Target: large ribosomal subunit protein uL24, from bacteria: MRTMKIKTGDRVEVLAGKDRGKSGKVIQTFPPERRVVVEGLGRLTRHLRARGNQKGQLVTFWRPVDVSNVALLCPKCGKKTRVGAKTLDTGKRVRVCKKCHETI
Starting antibody Fv, heavy then light chain: VH: EVKLVESGGGLVQPGGSLKLSCATSGFTFSSSMMYWVRQNSEKRLEWVAFIKYDGSRKFYADIVKGRFTISRDNAKNTLYLQMSRLKSEDTAMYYCTREPTVRIGDVLIPLGLIDWGQGTLVTVSA VL: DIQMTQTTSSLSASLGDRVTISCRASQDVGYQLNWYQQKPDGTVKLLIFYVSALQSGVPSRFSGSGSGTDYSLTISNLEQEDIATYFCQQGLRFPLTFGGGTKLEIL

The predicted pose of the binder on its target:
Amino acid sequence: MRTMKIKTGDRVEVLAGKDRGKSGKVIQTFPPERRVVVEGLGRLTRHLRARGNQKGQLVTFWRPVDVSNVALLCPKCGKKTRVGAKTLDTGKRVRVCKKCHETI
Amino acid sequence: EVKLVESGGGLVQPGGSLKLSCATSGFTFSSSMMYWVRQNSEKRLEWVAFIKYDGSRKFYADIVKGRFTISRDNAKNTLYLQMSRLKSEDTAMYYCTREPTVRIGDVLIPLGLIDWGQGTLVTVSA
Amino acid sequence: DIQMTQTTSSLSASLGDRVTISCRASQDVGYQLNWYQQKPDGTVKLLIFYVSALQSGVPSRFSGSGSGTDYSLTISNLEQEDIATYFCQQGLRFPLTFGGGTKLEIL
């Protein structure tokens, strides 16, 4: 299973769609599906069907977006970057910015 | 009609064990996300555990990790909570709850804890 | 962890009043904010899910609003059956967390 490198708390910029160029904090992740939810972005309204005597309702969600459509905003250099990884001498894996090469 | 009926609570000494059951009917259990939520004497609600509809994923509150095990038997439509090394702070009313989802693309989005049982009381005291 | 805060632990109001119960999250919970009613006998019911969507069988005098970190439950035209404790809850991520509850009493 491929590890998703974007984590909750990261700041990201959206790369495609109507929110392209906007940025925000990742507030939720779905690693198996490779989806993330970005704070304030990806609004989706869905009609839930009627049940029994209750009429159907419109419900608004934050649409999970494909992780390939976001780029990390590096907290060290501030640039849009791809996320690399390295293994420390302790065996711990850490993320690295592919533009400034600092640990994230 | 949806029914969730918890059982297996009781009085137990610190360090003891209990196994809670939740018998369910009136919905498709094998496609439902299931939870245990507890309420202490101060009336605070606290999530305890989650199990995915197929049992493939489980999550626990930090304060019960290593001591509690959530499980399900989809053939019997029953949810379980095995509790071990019980402490006085585990004293609470334990609720079995169900959360429906909606599929958006390939992601299942939870819609809230729609169904609650009546609870089963666990008292841990010397 | 996302902390949910209901600063008002109890409220008193008269029949027919409009009451508002507040809930604050320590961070943006998106639209994954739910409200539960616990009657004095201990029974718990989902009232509102995703901020403002009414669960089946919930009277229209209940409404929910808010976004980001600040959310409200409003009960208009208060009735005797509304005596209960009301809890907000975020469903955005584990651990799922609840507010401390607001007990509503009717004078």
Every structure and every verdict on binding here came out of structure prediction; nothing was measured at the bench.

## Trial 1: heavy Leu111→Glu, light Gly30→Tyr

Residues are numbered straight along each chain. Heavy Leu111, in the third heavy loop (CDR-H3), had no steady contact with the target. Light Gly30, in CDR-L1, only grazed target Ile27 and Trp62. The substitutions brought in a negative charge and an aromatic ring.

Predicted binding was essentially unchanged, so the starting design stayed the best design so far. Glu111 formed a salt bridge, a pairing of opposite charges, with target Arg51, and Tyr30 packed against Ile27 and Trp62. But the pose shifted, and heavy Asp106 lost its own salt bridge with target Arg35. One charge pair may simply have been traded for another.

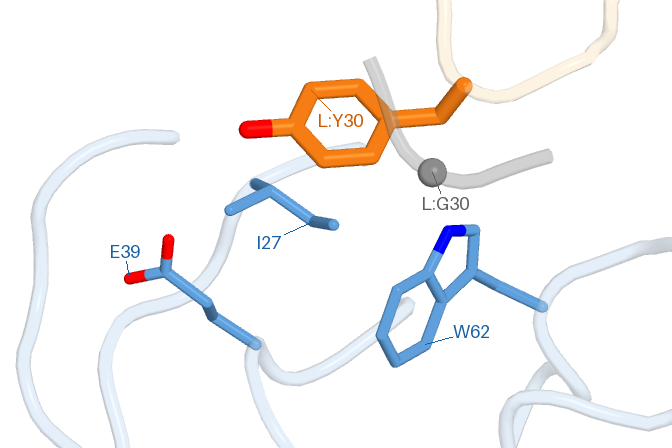
Light Gly30→Tyr, with the old side chain in gray, the new one in orange and target residues Ile27, Glu39 and Trp62 in blue. The close-ups each come from a single predicted structure, whose polar contacts are dashed; the text goes by what most predictions agree on, which may be fewer bonds.

## Trial 2: light Gln32→Ile, light Leu92→Tyr

Light Gln32, in CDR-L1, hydrogen-bonded to target Gln28. Light Leu92, in CDR-L3, packed on target Ile27 and Gln28, and its backbone also hydrogen-bonded to Gln28. Both substitutions therefore bore on the same small area.

Predicted binding was reduced, and neither substitution was kept. The model gave no reliable placement, so there were no new contacts to read. Isoleucine's side chain cannot hydrogen-bond, so losing the link to Gln28 probably hurt, though the part played by Tyr92 can't be separated.

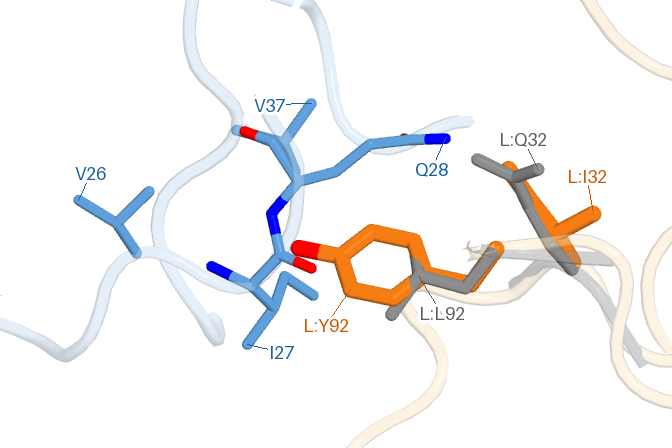
Light Leu92→Tyr and Gln32→Ile, laid onto the earlier design's pose, near target Val26, Ile27, Gln28 and Val37.

## Trial 3: light Gly30→Val, light Leu54→Asn

Light Gly30 was changed again, this time to a branched, nonpolar residue. Light Leu54, in CDR-L2, held target Gln57 through a backbone hydrogen bond, and it became a polar asparagine.

Predicted binding was greatly reduced, and the best design so far stood. No trustworthy pose emerged. Leu54's listed contact ran through its backbone, which asparagine also has, so the contacts don't explain the size of the drop.

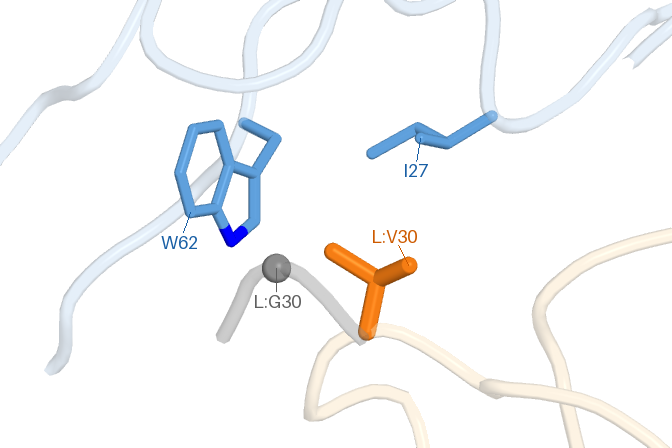
Light Gly30→Val beside target Ile27 and Trp62.

## Trial 4: heavy Ile109→Phe, heavy Ile114→Leu

Both substitutions lay in CDR-H3. Heavy Ile109 packed on target Phe30 alone, and heavy Ile114 had no steady contact.

Predicted binding was improved, and both substitutions were carried forward. Phe109 now packed on target Gln28, Phe30, Val37, Phe61 and Pro64, while Leu114 reached Arg51 and Gln54. The pose shifted too, taking light Asp28 away from the like charge of target Glu39. A large aromatic ring probably suits the greasy patch around Phe30 and Phe61, but the trial doesn't divide the credit between the two substitutions.

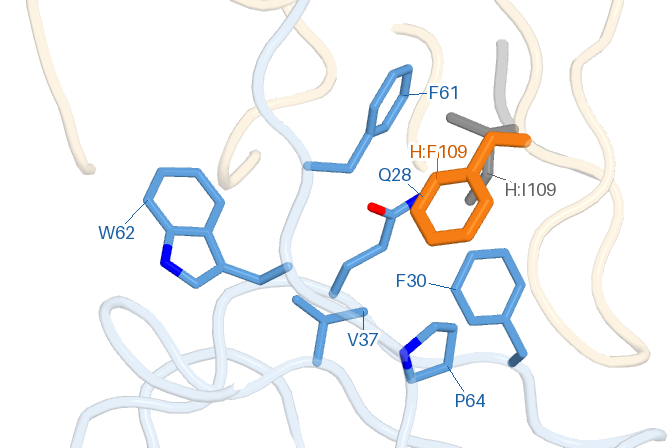
Heavy Ile109→Phe with target Gln28, Phe30, Val37, Phe61, Trp62 and Pro64.

## Trial 5: heavy Val107→Ile, heavy Phe109→Ile

Heavy Val107 packed on target Phe30, Glu33, Arg35 and Pro64. Its substitution added a little nonpolar bulk. The other returned position 109 from phenylalanine to isoleucine.

Predicted binding was probably reduced, with some doubt, and neither substitution was kept. Ile107 touched the same four target residues as Val107 had. Ile109 kept only Phe61, and a backbone hydrogen bond from heavy Arg103 to target Arg46 disappeared. The likelier cause was the smaller side chain at 109, which covered less of the patch.

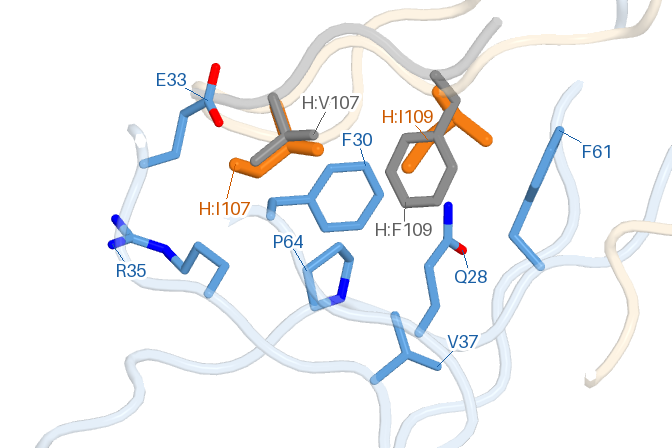
Heavy Val107→Ile and Phe109→Ile around target Gln28, Phe30, Glu33, Arg35, Val37, Phe61 and Pro64.

## Trial 6: heavy Leu111→Arg, light Gln55→Arg

In the best design so far, heavy Leu111 packed on target Leu48 and Phe61. Light Gln55, in CDR-L2, hydrogen-bonded to target Arg51 and Gln54. Both became positively charged arginines.

Predicted binding was greatly reduced, and the substitutions were dropped. The complex could not be placed with confidence. Adding positive charge close to the target's own Arg51 probably invited repulsion, though which arginine did more harm is unknown.

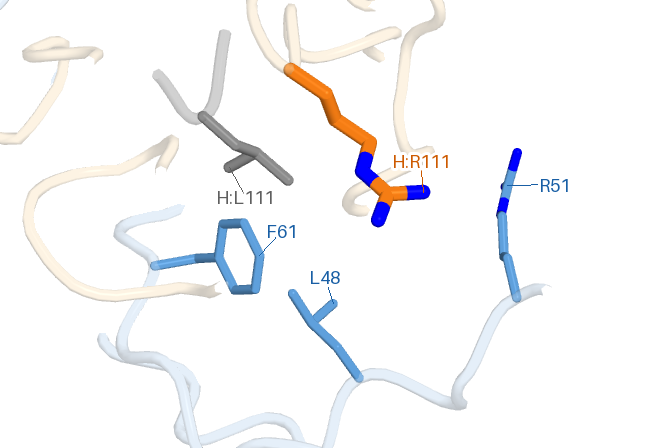
Heavy Leu111→Arg near target Leu48, Arg51 and Phe61.

## Trial 7: heavy Phe109→Tyr, heavy Leu114→Val

Heavy Phe109 still packed across target Gln28, Phe30, Val37, Phe61 and Pro64. Tyrosine keeps the ring and adds a hydroxyl. Heavy Leu114, resting on Arg51 and Gln54, was shortened to valine.

Predicted binding was greatly reduced, leaving the best design so far in place. Again the model offered no dependable pose. The added hydroxyl may sit poorly against a mostly nonpolar patch, but the loss of Leu114 could have contributed.

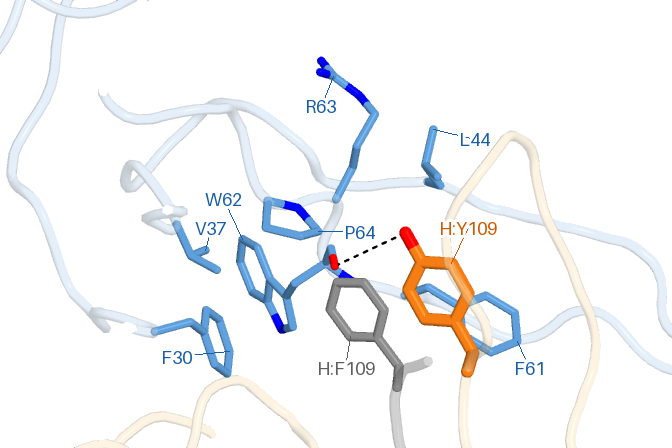
Heavy Phe109→Tyr with target Phe30, Val37, Leu44, Phe61, Trp62, Arg63 and Pro64.

## Trial 8: heavy Leu111→Phe, light Gly30→Leu

Heavy Leu111, on target Leu48 and Phe61, was exchanged for a larger nonpolar residue. Light Gly30, which now only brushed Ile27, gained a full leucine side chain.

The result was a large reduction in predicted binding, and nothing was carried forward. With no reliable pose, there was little to go on. Both new residues are nonpolar, as their surroundings partly are, so the contacts don't account for the failure.

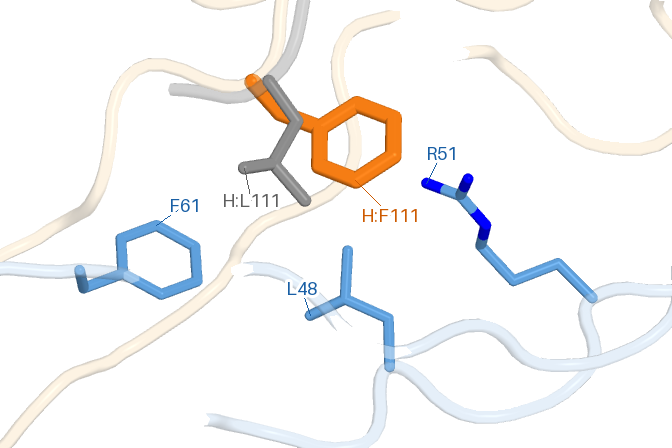
Heavy Leu111→Phe, laid onto the earlier design's pose, near target Leu48, Arg51 and Phe61.

## Trial 9: heavy Phe109→Asp, light Phe49→Ile

This trial put a negative charge where heavy Phe109 had packed on its largely nonpolar patch. It also replaced light Phe49, a framework residue packed on target Gln57 and Val59, with isoleucine.

Predicted binding was greatly reduced, and the best design so far was retained. No firm pose came back. A charged aspartate is a poor match for Phe30, Val37 and Phe61, which is the likely reason, although losing the ring at light 49 may have added to it.

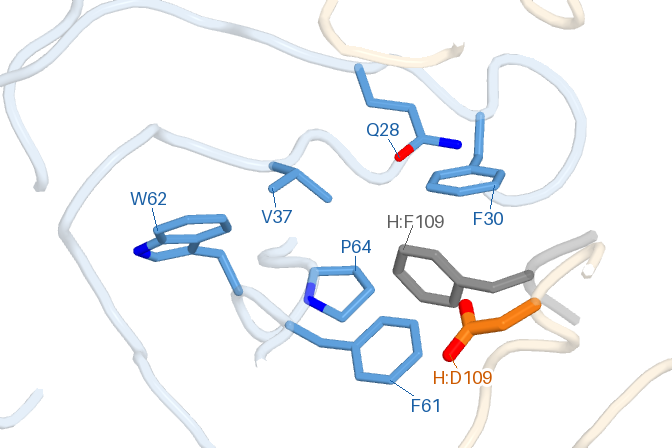
Heavy Phe109→Asp, laid onto the earlier design's pose, with target Gln28, Phe30, Val37, Phe61, Trp62 and Pro64.

## Trial 10: heavy Arg103→Asp, light Phe49→Tyr

Heavy Arg103, in CDR-H3, met target Arg46 through a backbone hydrogen bond. Its substitution reversed the side chain's charge. Light Phe49 kept its ring but gained a hydroxyl.

Predicted binding was greatly reduced, so both substitutions were discarded. The prediction did not settle on a pose. Since Arg103's recorded contact came from its backbone, the contacts leave this result unexplained.

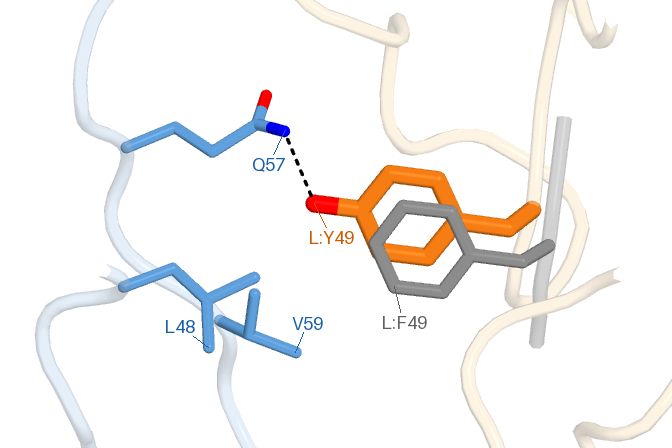
Light Phe49→Tyr beside target Leu48, Gln57 and Val59.

## Trial 11: heavy Phe109→Leu, heavy Leu114→Gln

Here the ring at heavy 109 gave way to leucine, still nonpolar but not aromatic. Heavy Leu114, packed on target Arg51 and Gln54, became a polar glutamine.

Predicted binding was reduced, and the substitutions were not kept. Leu109 held on to Phe30 and Phe61 but lost Gln28, Val37 and Pro64. Gln114 did make a hydrogen bond to Arg51. The narrower coverage at 109 probably outweighed that gain.

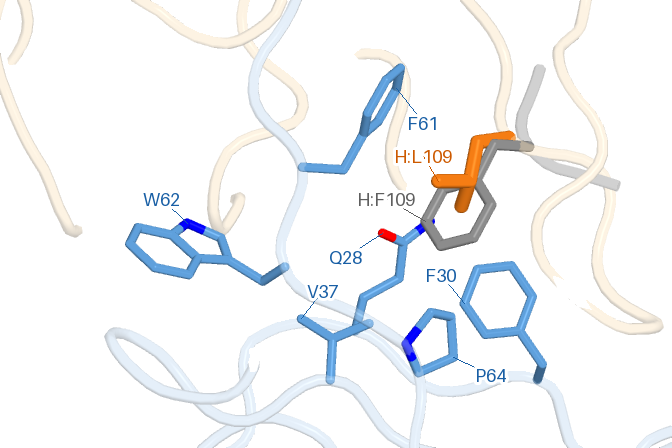
Heavy Phe109→Leu with target Gln28, Phe30, Val37, Phe61, Trp62 and Pro64.

## Trial 12: heavy Phe109→Thr, light Phe49→Tyr

Heavy Phe109 was swapped for threonine, which is small and partly polar. Light Phe49→Tyr, already seen beside another substitution, returned with this new partner.

Predicted binding was greatly reduced, and the best design so far held. There was no confident structure to examine. Threonine is probably too small and too polar to replace the ring, but light Tyr49 remains a possible contributor.

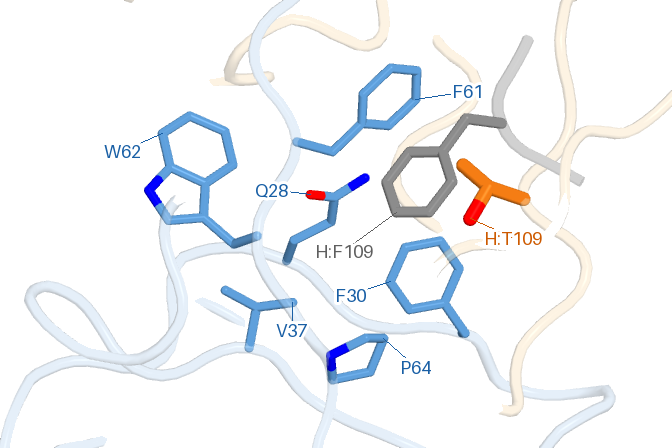
Heavy Phe109→Thr with target Gln28, Phe30, Val37, Phe61, Trp62 and Pro64.

## Trial 13: heavy Leu111→Val, light Gln55→Asn

Both substitutions shortened a side chain while keeping its general character. Heavy Leu111 packed on target Leu48 and Phe61, and light Gln55 hydrogen-bonded to Arg51 and Gln54.

Predicted binding was greatly reduced, and neither was carried forward. The new contacts could not be read from the model. The shorter side chains may not have reached their partners, but the trial can't say which loss mattered more.

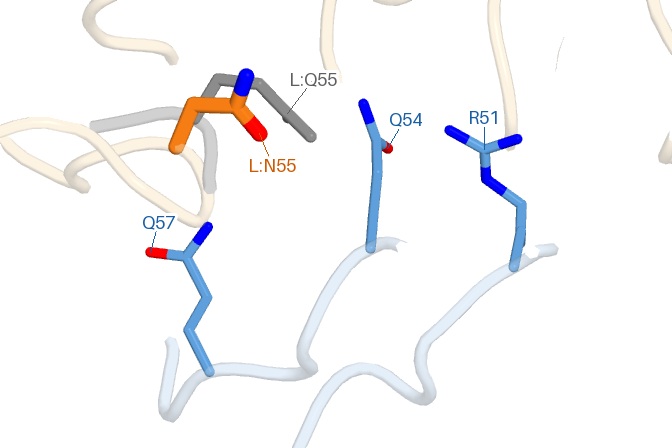
Light Gln55→Asn near target Arg51, Gln54 and Gln57.

## Trial 14: heavy Pro100→Ala, heavy Val107→Ile

Heavy Pro100, in CDR-H3, packed on target Arg51, and alanine cut it back. Heavy Val107→Ile came up again, this time with Phe109 left in place.

Predicted binding was improved, and both substitutions joined the best design so far. Ala100 made no steady contact, while Ile107 kept to Phe30, Glu33, Arg35 and Pro64. The slightly larger isoleucine may fill that nonpolar surface better, but the listed contacts don't show why the pair gained.

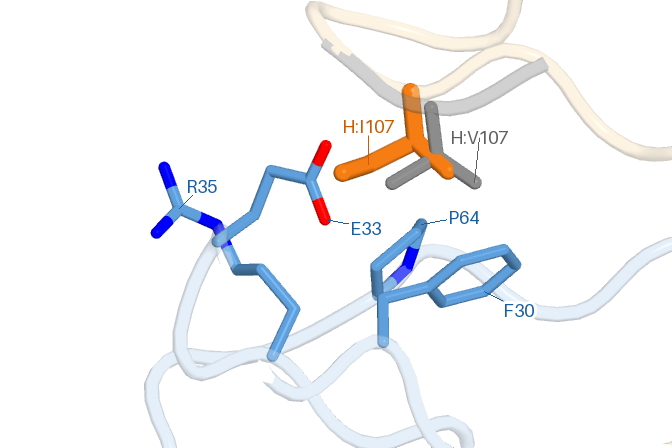
Heavy Val107→Ile with target Phe30, Glu33, Arg35 and Pro64.

## Trial 15: heavy Ala100→Trp, light Ser56→Gly

Heavy Ala100, the contactless newcomer, was replaced by the largest aromatic residue. Light Ser56, in CDR-L2, packed on target Gln54, and its side chain hydrogen-bonded to the backbone of Lys55. Glycine removed that side chain.

Predicted binding was improved, and both substitutions were carried forward. Trp100 packed on target Leu48 and Ala50. Gly56 made a backbone hydrogen bond to Gln54, and light Gln55 hydrogen-bonded there too. Trp100's broad nonpolar surface probably helped, though glycine's share is not isolated.

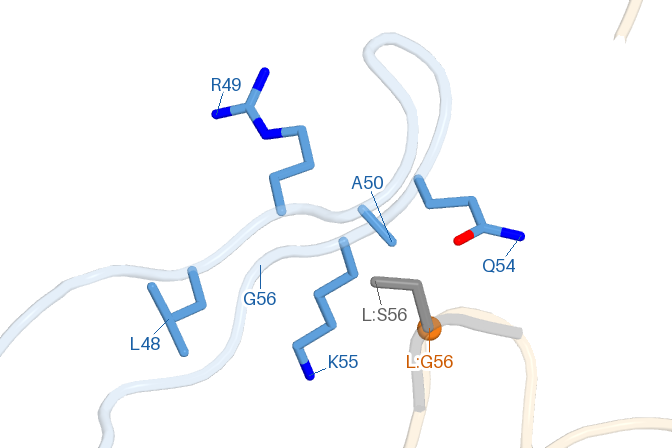
Light Ser56→Gly near target Leu48, Arg49, Ala50, Gln54, Lys55 and Gly56.

## Trial 16: heavy Val102→Leu, light Gly56→Phe

Heavy Val102, in CDR-H3, packed on target Leu48 and Phe61 and was lengthened to leucine. Light Gly56, with its backbone hydrogen bond to Gln54, received a bulky ring.

Predicted binding was reduced, and the best design so far remained as it was. Leu102 kept its contacts and added Arg46. Phe56 packed on Gln54 and Lys55, but the hydrogen bonds to Gln54 from light 56 and Gln55 were both gone. Trading those bonds for a greasy ring against polar residues was probably a poor exchange.

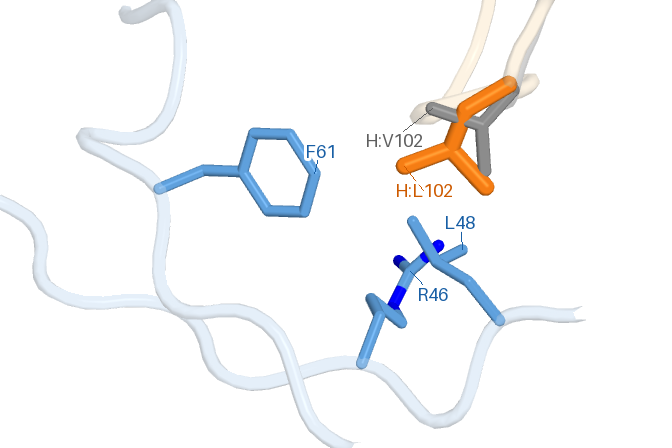
Heavy Val102→Leu with target Arg46, Leu48 and Phe61.

## Trial 17: heavy Phe109→Ile, light Gly56→Ser

Both substitutions restored starting residues. Heavy Phe109 packed on target Phe30, Val37, Phe61 and Pro64, and light Gly56 held Gln54 through its backbone.

Predicted binding was greatly reduced, and neither substitution was kept. Ile109 touched only Phe61. Ser56 packed on Gln54 and hydrogen-bonded to the backbone of Lys55, while its own backbone bonded to Gln57. Since the serine gained contacts, the lost aromatic coverage at 109 is the likelier cause, though not a proven one.

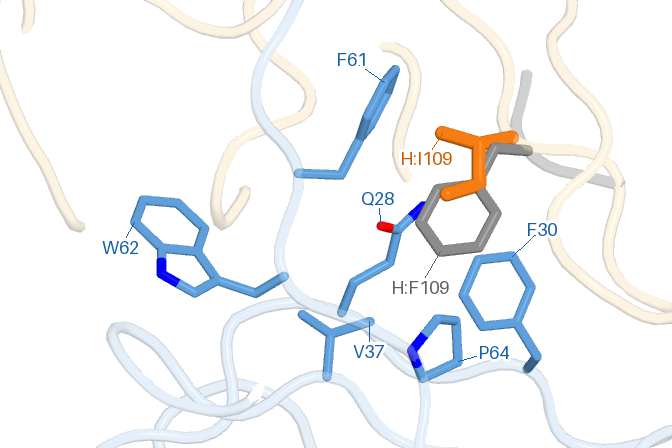
Heavy Phe109→Ile with target Gln28, Phe30, Val37, Phe61, Trp62 and Pro64.

## The overall best

The design from Trial 15 finished as the best, with predicted binding greatly improved over the start. It carries heavy Trp100, Ile107, Phe109 and Leu114, and light Gly56.

Final design, heavy then light chain: VH: EVKLVESGGGLVQPGGSLKLSCATSGFTFSSSMMYWVRQNSEKRLEWVAFIKYDGSRKFYADIVKGRFTISRDNAKNTLYLQMSRLKSEDTAMYYCTREWTVRIGDILFPLGLLDWGQGTLVTVSA VL: DIQMTQTTSSLSASLGDRVTISCRASQDVGYQLNWYQQKPDGTVKLLIFYVSALQGGVPSRFSGSGSGTDYSLTISNLEQEDIATYFCQQGLRFPLTFGGGTKLEIL

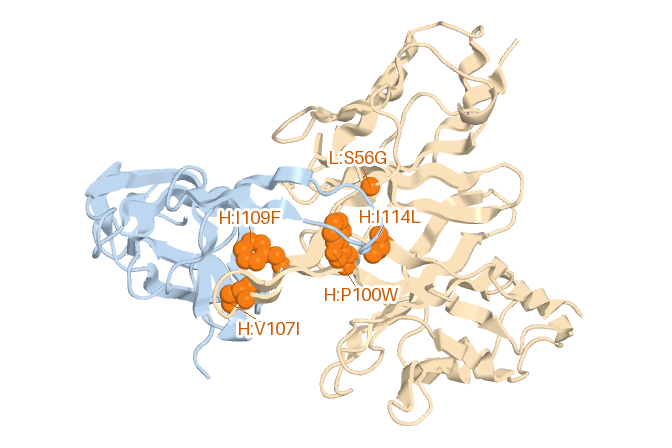
The whole final complex, with the target in pale blue, the binder in pale orange and the side chains that differ from the start as orange spheres.

## What this target wants from a binder

The predictions favor a nonpolar CDR-H3 laid over target Phe30, Val37, Leu48, Phe61 and Pro64. Heavy 109 is the clearest position: phenylalanine was in every improved design, and isoleucine, leucine, tyrosine, threonine and aspartate all came with lower predictions, always alongside a second substitution. Isoleucine at 107 and tryptophan at 100 fit the same theme, as does leucine at 111, where arginine, phenylalanine and valine all accompanied large drops.

On the light chain, the predictions favor keeping Phe49 on Leu48 and Val59, and polar Gln32 and Gln55 facing Gln28 and Gln54. Glycine at 56 looks better than phenylalanine, with the usual doubt about paired substitutions. The final model also pairs heavy Asp106 with Arg35, heavy Asp115 with Arg51 and light Asp28 with Lys25. Those acids were never varied, but opposite charges make them sensible to keep.

What to avoid, on this evidence, is charge or added polarity at heavy 109, extra positive charge near Arg51, and branched nonpolar bulk at light 30.